# Designing a minibinder against a neuferricin homolog

The target is the cytochrome b5 heme-binding domain of the *Caenorhabditis briggsae* neuferricin homolog.

Target sequence: KHVFTPEQLHFFDGSRDSKPCYLAILGRVYDVDGKKEYYGPGKSYHHFAGRDATRAFTTGDFTENGLVASTHGLSHDELLSIRDWVSFYDKEYPLVGVVA

Starting binder sequence: MTIKEMAEYLKNEEVPIGYARLETPYGLIRAMRFASAKSDKDKVMIQFSRNGQVKSLYLPVEEVSEEVIEKALEEFKAEQ

In silico complex, binder last:
Amino acid sequence: KHVFTPEQLHFFDGSRDSKPCYLAILGRVYDVDGKKEYYGPGKSYHHFAGRDATRAFTTGDFTENGLVASTHGLSHDELLSIRDWVSFYDKEYPLVGVVA
Amino acid sequence: MTIKEMAEYLKNEEVPIGYARLETPYGLIRAMRFASAKSDKDKVMIQFSRNGQVKSLYLPVEEVSEEVIEKALEEFKAEQ
């Protein structure tokens, strides 16, 4: 498995033909290239592409301030919500690395 | 919003896929429509949370309805 810095992960946002499209949740990097019609540039889910937007999966804040990895201040219920999203992505998409 | 409105929102293909949230006396409902790598049809994650417990319901978008969400909420309530 590869280790990505957040800066390196940004290159996998689906905008480059030479790079697959990835996203991360709780630092776990998933290959979403097979669904570029959802994650690619201009598409409904593009705001998740090329980043760890852990927080937004439970808060629904898709602004730049909300599309962040930090779980600071989230409730126990919100953290369990994120855990179930990770469980879903583990089942649905290939895990290709982690964020450092 | 109501449970009926949440179901209608999740099924609306003209709205950018986003997050729906509804507080009820029996817990918080969070839902999001998303693409599945294993299916050509979108899926919906609906999460019910209360008192340190979360129940997640995952289903194809065409199976989403007011009745399905209400039944799942009643099941979540009964499991408390």

Every structure and binding outcome described here is a computed prediction, not a measurement.

## 1. Lys38→Asp

In the starting design, the first parent sequence, binder loop residue Lys38 hydrogen-bonds to the backbone of target Lys91 and rests against target Glu92. Aspartate here is predicted to weaken binding. The variant has no reliable pose, perhaps because a negative charge is repelled by Glu92.

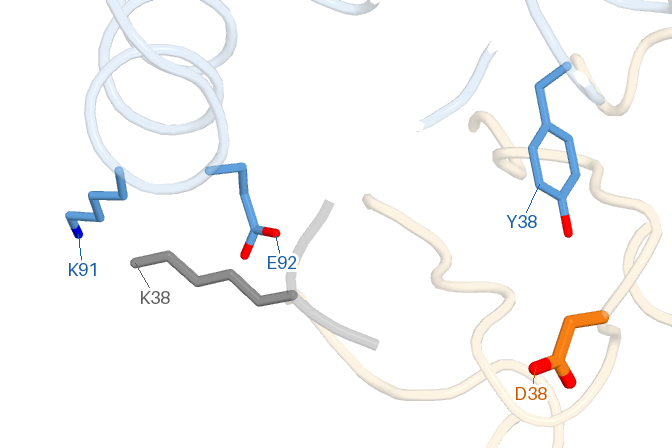
Lys38→Asp overlaid on the parent pose, with the old side chain gray, the new one orange, and target Tyr38, Lys91 and Glu92 blue. Each close-up shows one of several predicted models, with close polar atoms joined by dashes; the text goes by what most predictions agree on, which may be fewer bonds.

## 2. Gln47→Tyr

Gln47, on the binder's third strand, hydrogen-bonds to both backbone and side chain of Ser81 in a target helix. With tyrosine, predicted affinity falls sharply. No convincing complex forms in the model; the rigid ring probably cannot reproduce the slimmer amide's bonds.

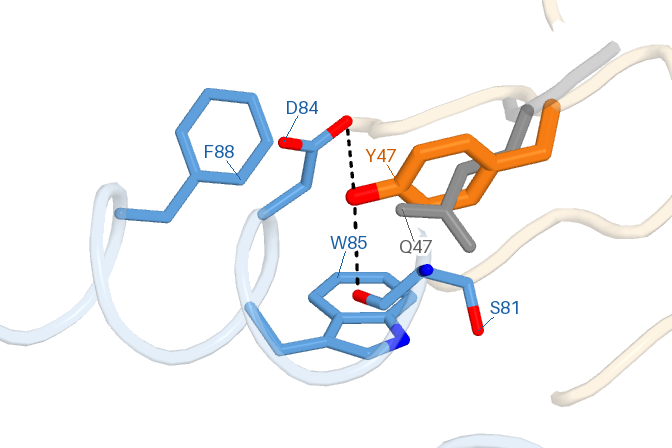
Gln47→Tyr beside target Ser81, Asp84, Trp85 and Phe88.

## 3. Arg30→Leu

From the binder's second strand, Arg30 donates a hydrogen bond to the backbone of target Thr58. Leucine is predicted to impair binding severely, and the binder's placement becomes uncertain. A long, polar side chain appears necessary here.

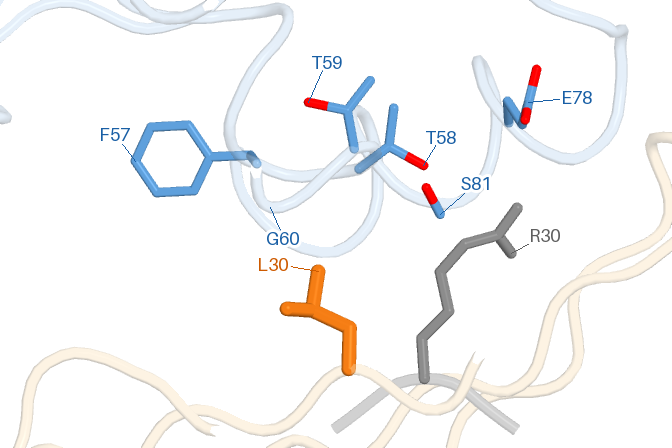
Arg30→Leu with target residues including Thr58 and Glu78.

## 4. Phe34→Tyr

Binder Phe34, on strand 2, sits against target Tyr45, Trp85 and Phe88, and its backbone hydrogen-bonds to Tyr45. The tyrosine variant is less likely to bind, by the model. It lacks a dependable pose, possibly because this aromatic patch has little room for an added hydroxyl.

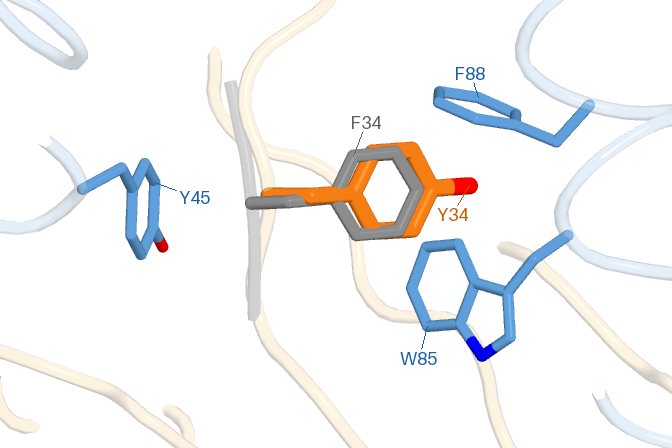
Phe34→Tyr among target Tyr45, Trp85 and Phe88.

## 5. Ile17→Leu

Ile17, in a binder loop, touches target Tyr38, Ser44 and Tyr45. The mutation is predicted to be roughly neutral and is not kept. Leucine contacts target Tyr45, His47 and Phe62, and binder Pro16 meets Ser44, but binder Tyr19 loses some packing and binder Ala35 a hydrogen bond. The gains and losses seem to cancel.

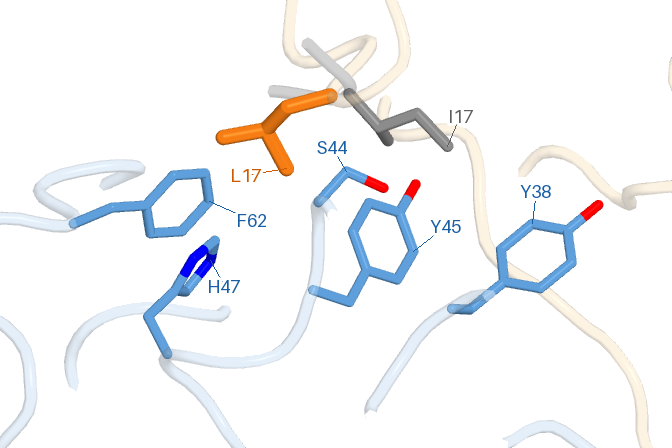
Ile17→Leu with target Tyr38, Ser44, Tyr45, His47 and Phe62.

## 6. Asp40→Tyr

Binder loop residue Asp40 only grazes target Lys35 and Tyr38. Tyrosine is predicted to be strongly deleterious, leaving no well-defined pose. Such sparse contacts do not explain the loss, though aspartate may support the loop's shape or complement the charge of Lys35.

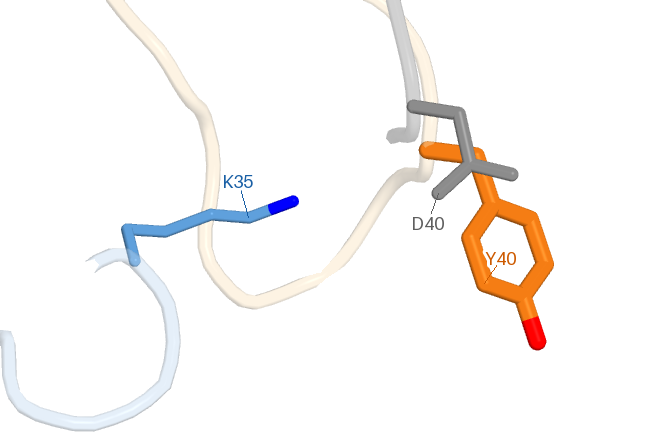
Asp40→Tyr near target Lys35.

## 7. Asp40→Leu

Leucine replaces the same aspartate, at the fringe of target Lys35 and Tyr38. Predicted affinity falls. Leu40 makes no consistent target contact, although binder Met32 gains one with target Phe48. Both replacements remove a negative charge, which may be their shared cost.

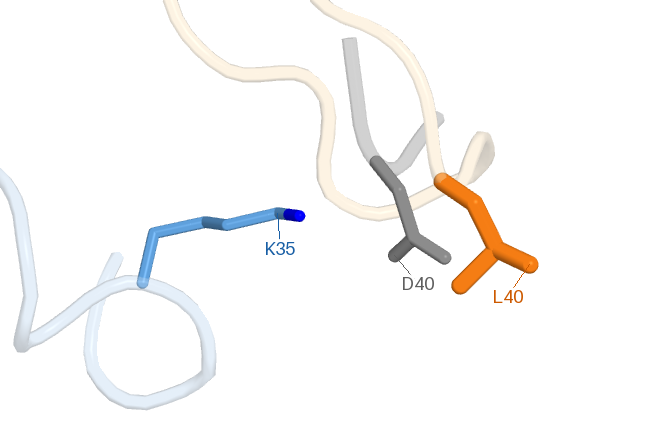
Asp40→Leu near target Lys35.

## 8. Asp42→Phe

Asp42, on binder strand 3, hydrogen-bonds to target Tyr38. Phenylalanine is predicted to strengthen binding, and this variant becomes the parent sequence.

The ring lies against target Tyr38 and Tyr45, suggesting that these tyrosines offer more as a packing surface than as a polar partner. Nearby, the backbone of binder Pro16 bonds to target Ser44, binder Ile17 trades target Ser44 and Tyr45 for Phe62, and binder Tyr19 loses its packing against target Thr58.

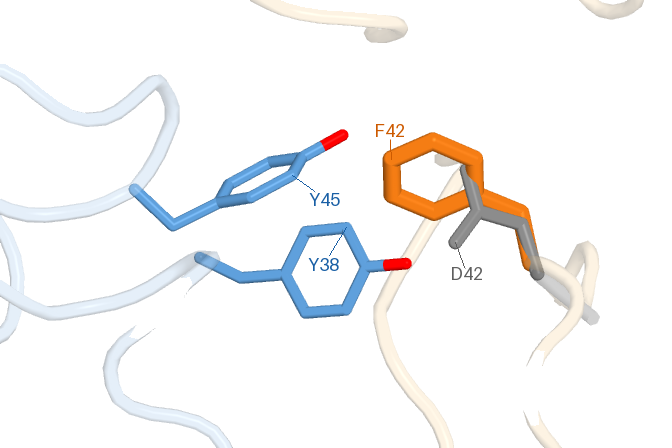
Asp42→Phe beside target Tyr38 and Tyr45.

## 9. Arg33→Lys

Binder Arg33, on strand 2, hydrogen-bonds to target Tyr45 through its backbone. Lysine is predicted to impair binding. That bond survives and the charge is unchanged, so the contacts leave this result unexplained.

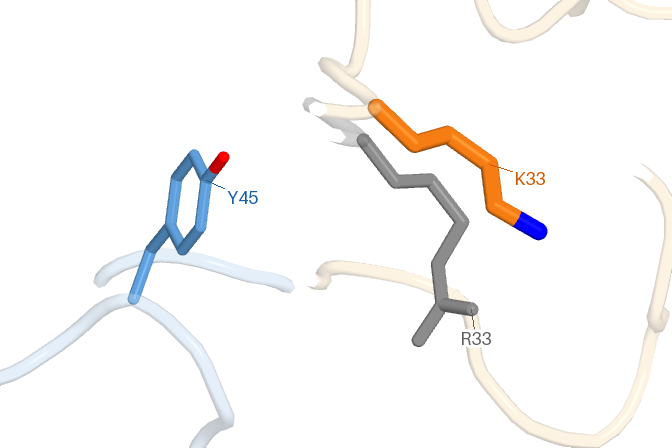
Arg33→Lys beside target Tyr45.

## 10. Ser56→Phe

On binder strand 4, Ser56 touches and hydrogen-bonds to Asp84 in a target helix. By the model, the phenylalanine variant is far less likely to bind. It cannot be placed reliably, probably because a large ring crowds the carboxylate while offering no hydrogen bond.

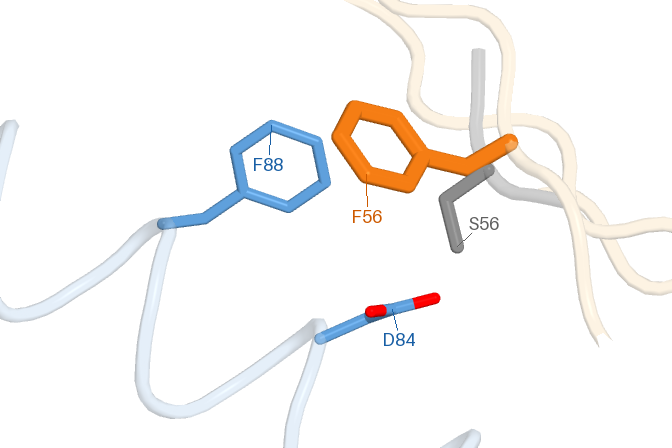
Ser56→Phe with target Asp84 and Phe88.

## 11. Met45→Phe

Met45 extends from binder strand 3 onto target Trp85 and Phe88. Predicted affinity drops steeply with phenylalanine, and no trustworthy pose emerges. Both residues are hydrophobic, so shape is the likely cause: methionine can bend around rings that phenylalanine may collide with.

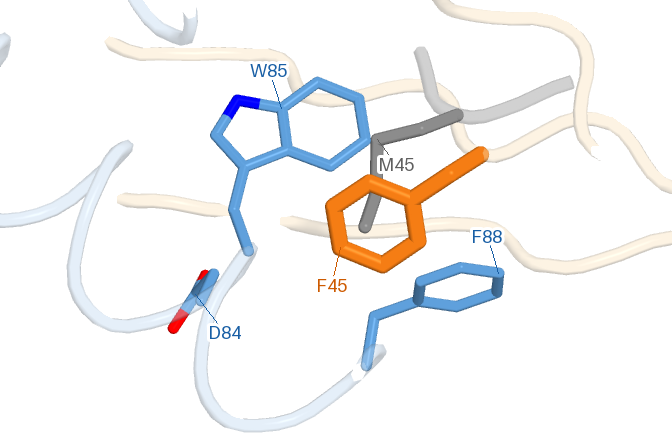
Met45→Phe with target Asp84, Trp85 and Phe88.

## 12. Met32→Val

Met32, on binder strand 2, reaches target Phe57 and Trp85. Valine is predicted to weaken binding greatly. It retains only Trp85, and a new contact between binder Tyr58 and target Glu92 does not compensate. The short, branched side chain probably cannot fill this aromatic pocket.

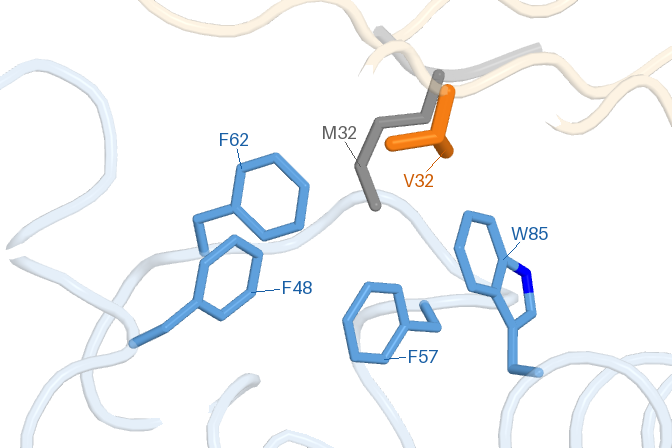
Met32→Val facing target Phe48, Phe57, Phe62 and Trp85.

## 13. Ala35→Pro

Ala35 ends binder strand 2, touching target Lys35 and Tyr38 while its backbone hydrogen-bonds to target Tyr93. With proline, predicted affinity rises substantially, and the mutation joins Phe42 in the parent sequence.

Proline keeps those contacts and adds target Tyr39 and Tyr45. Binder Ile17 and Phe34 also gain packing against Tyr45, and binder Met32 against target Phe62. The ring plausibly fills space among the tyrosines, and may also stiffen the backbone where the strand enters a loop.

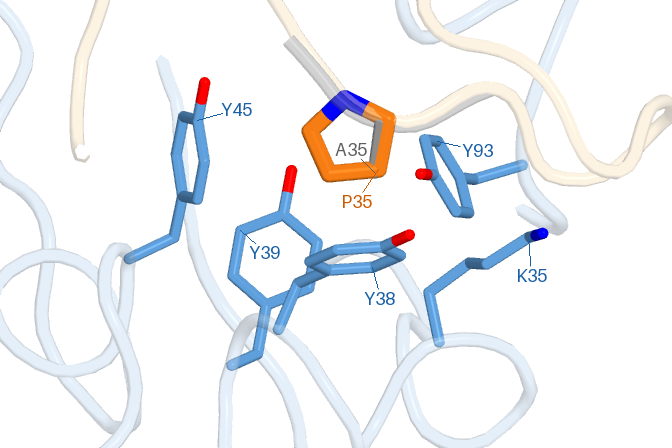
Ala35→Pro among target Lys35, Tyr38, Tyr39, Tyr45 and Tyr93.

## 14. Phe34→Val

In the current parent sequence, Phe34 contacts target Tyr45, Phe48, Phe57, Trp85, Phe88 and Tyr89. Valine is predicted to be beneficial and is carried forward.

Val34 touches only Trp85 and Phe88, but other binder residues gain: Arg30 hydrogen-bonds to the side chain of target Thr58, Met32 reaches target Phe48, and Lys38 meets target Glu92. A smaller residue may let its neighbors settle closer, which would also fit the earlier loss with the larger tyrosine. Valine is tested only with Pro35 and Phe42 present, so its benefit may depend on them.

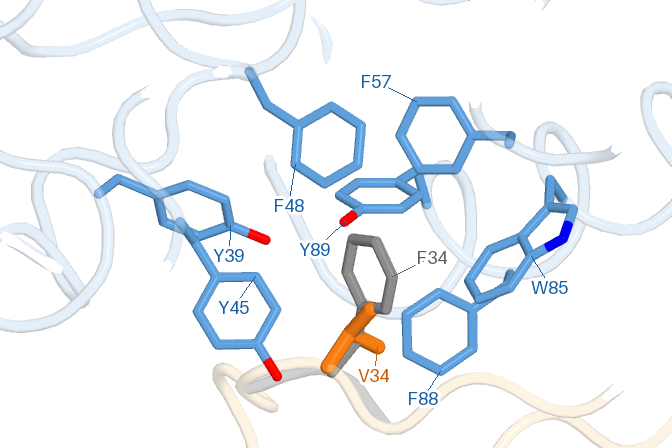
Phe34→Val with target residues including Tyr45, Phe48, Trp85 and Phe88.

## 15. Met32→Ile

Binder Met32 now lies against target Phe48, Phe57, Phe62 and Trp85. The isoleucine variant is less likely to bind, by the model. It loses Phe48 and Phe62, and binder Tyr19 and Arg30 each lose a hydrogen bond to target Thr58, although the binder's Ile17 backbone gains one to target Tyr45. Like valine, isoleucine branches near the backbone and probably lacks methionine's reach.

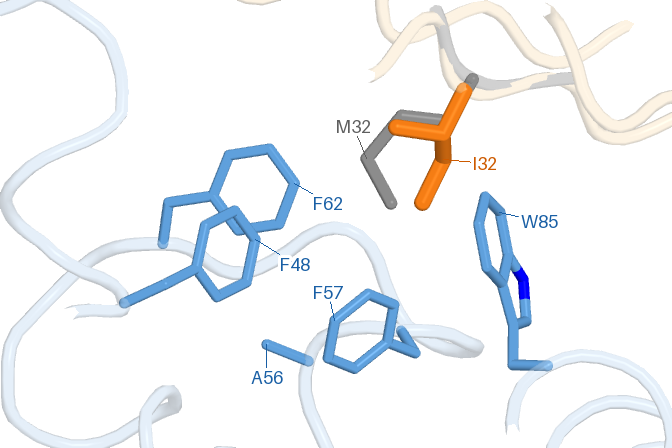
Met32→Ile facing target Phe48, Ala56, Phe57, Phe62 and Trp85.

## 16. Gln53→Lys

Gln53, on binder strand 4, makes only glancing contact with target Asp77 and Leu80. Predicted affinity is essentially unchanged with lysine, so the parent sequence stands. Lys53 hydrogen-bonds to Asp77 through its backbone, and the side chain seems to contribute little.

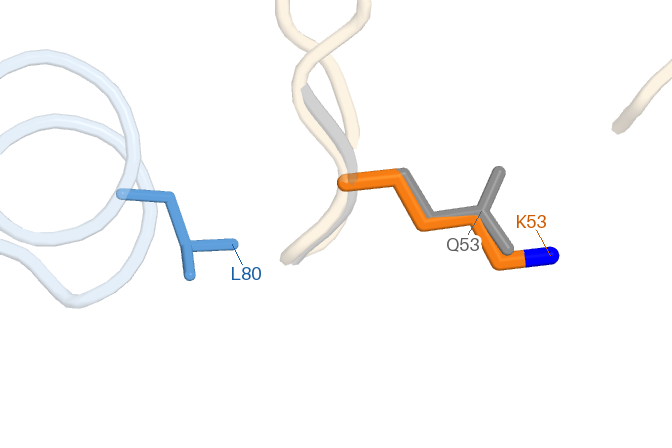
Gln53→Lys near target Leu80.

## The final design and what the target favors

The best design carries Phe34→Val + Ala35→Pro + Asp42→Phe. It is predicted to bind far more strongly than the starting design, with a confidently modelled interface.

Final binder sequence: MTIKEMAEYLKNEEVPIGYARLETPYGLIRAMRVPSAKSDKFKVMIQFSRNGQVKSLYLPVEEVSEEVIEKALEEFKAEQ

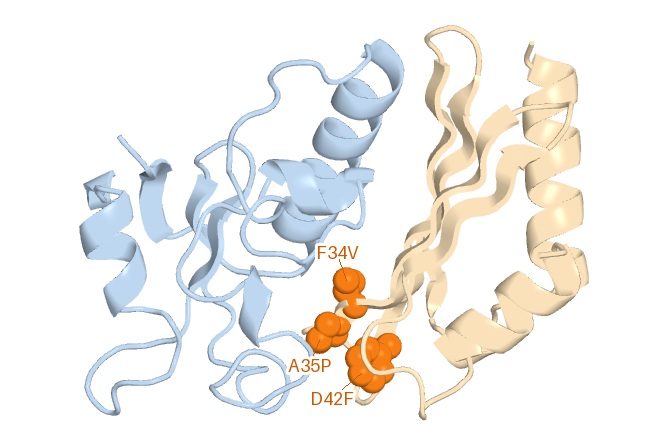
The final complex, with the target pale blue, the binder pale orange, and side chains that differ from the start as orange spheres.

The predictions favor hydrophobic side chains sized to the target's aromatic surface. Binder Pro35 and Phe42 cover target Tyr38 and Tyr45, with Ile17 alongside. Flexible Met32 reaches target Phe48, Phe57, Phe62 and Trp85, while binder Met45 and compact Val34 meet target Trp85 and Phe88.

Around this core, the model favors polar binder residues: long Arg30 for target Thr58 and a salt bridge with Glu78, the Gln47 amide for target Ser81, and small Ser56 for target Asp84. Binder Arg33, Lys38 and Asp40 are also preferred to the replacements tried.

The predictions argue against aromatic rings at binder positions 40, 45, 47 and 56, tyrosine at 34, valine or isoleucine at 32, leucine at 30 or 40, and aspartate at 38. Added bulk is favored where it meets the target's tyrosines, at binder positions 35 and 42.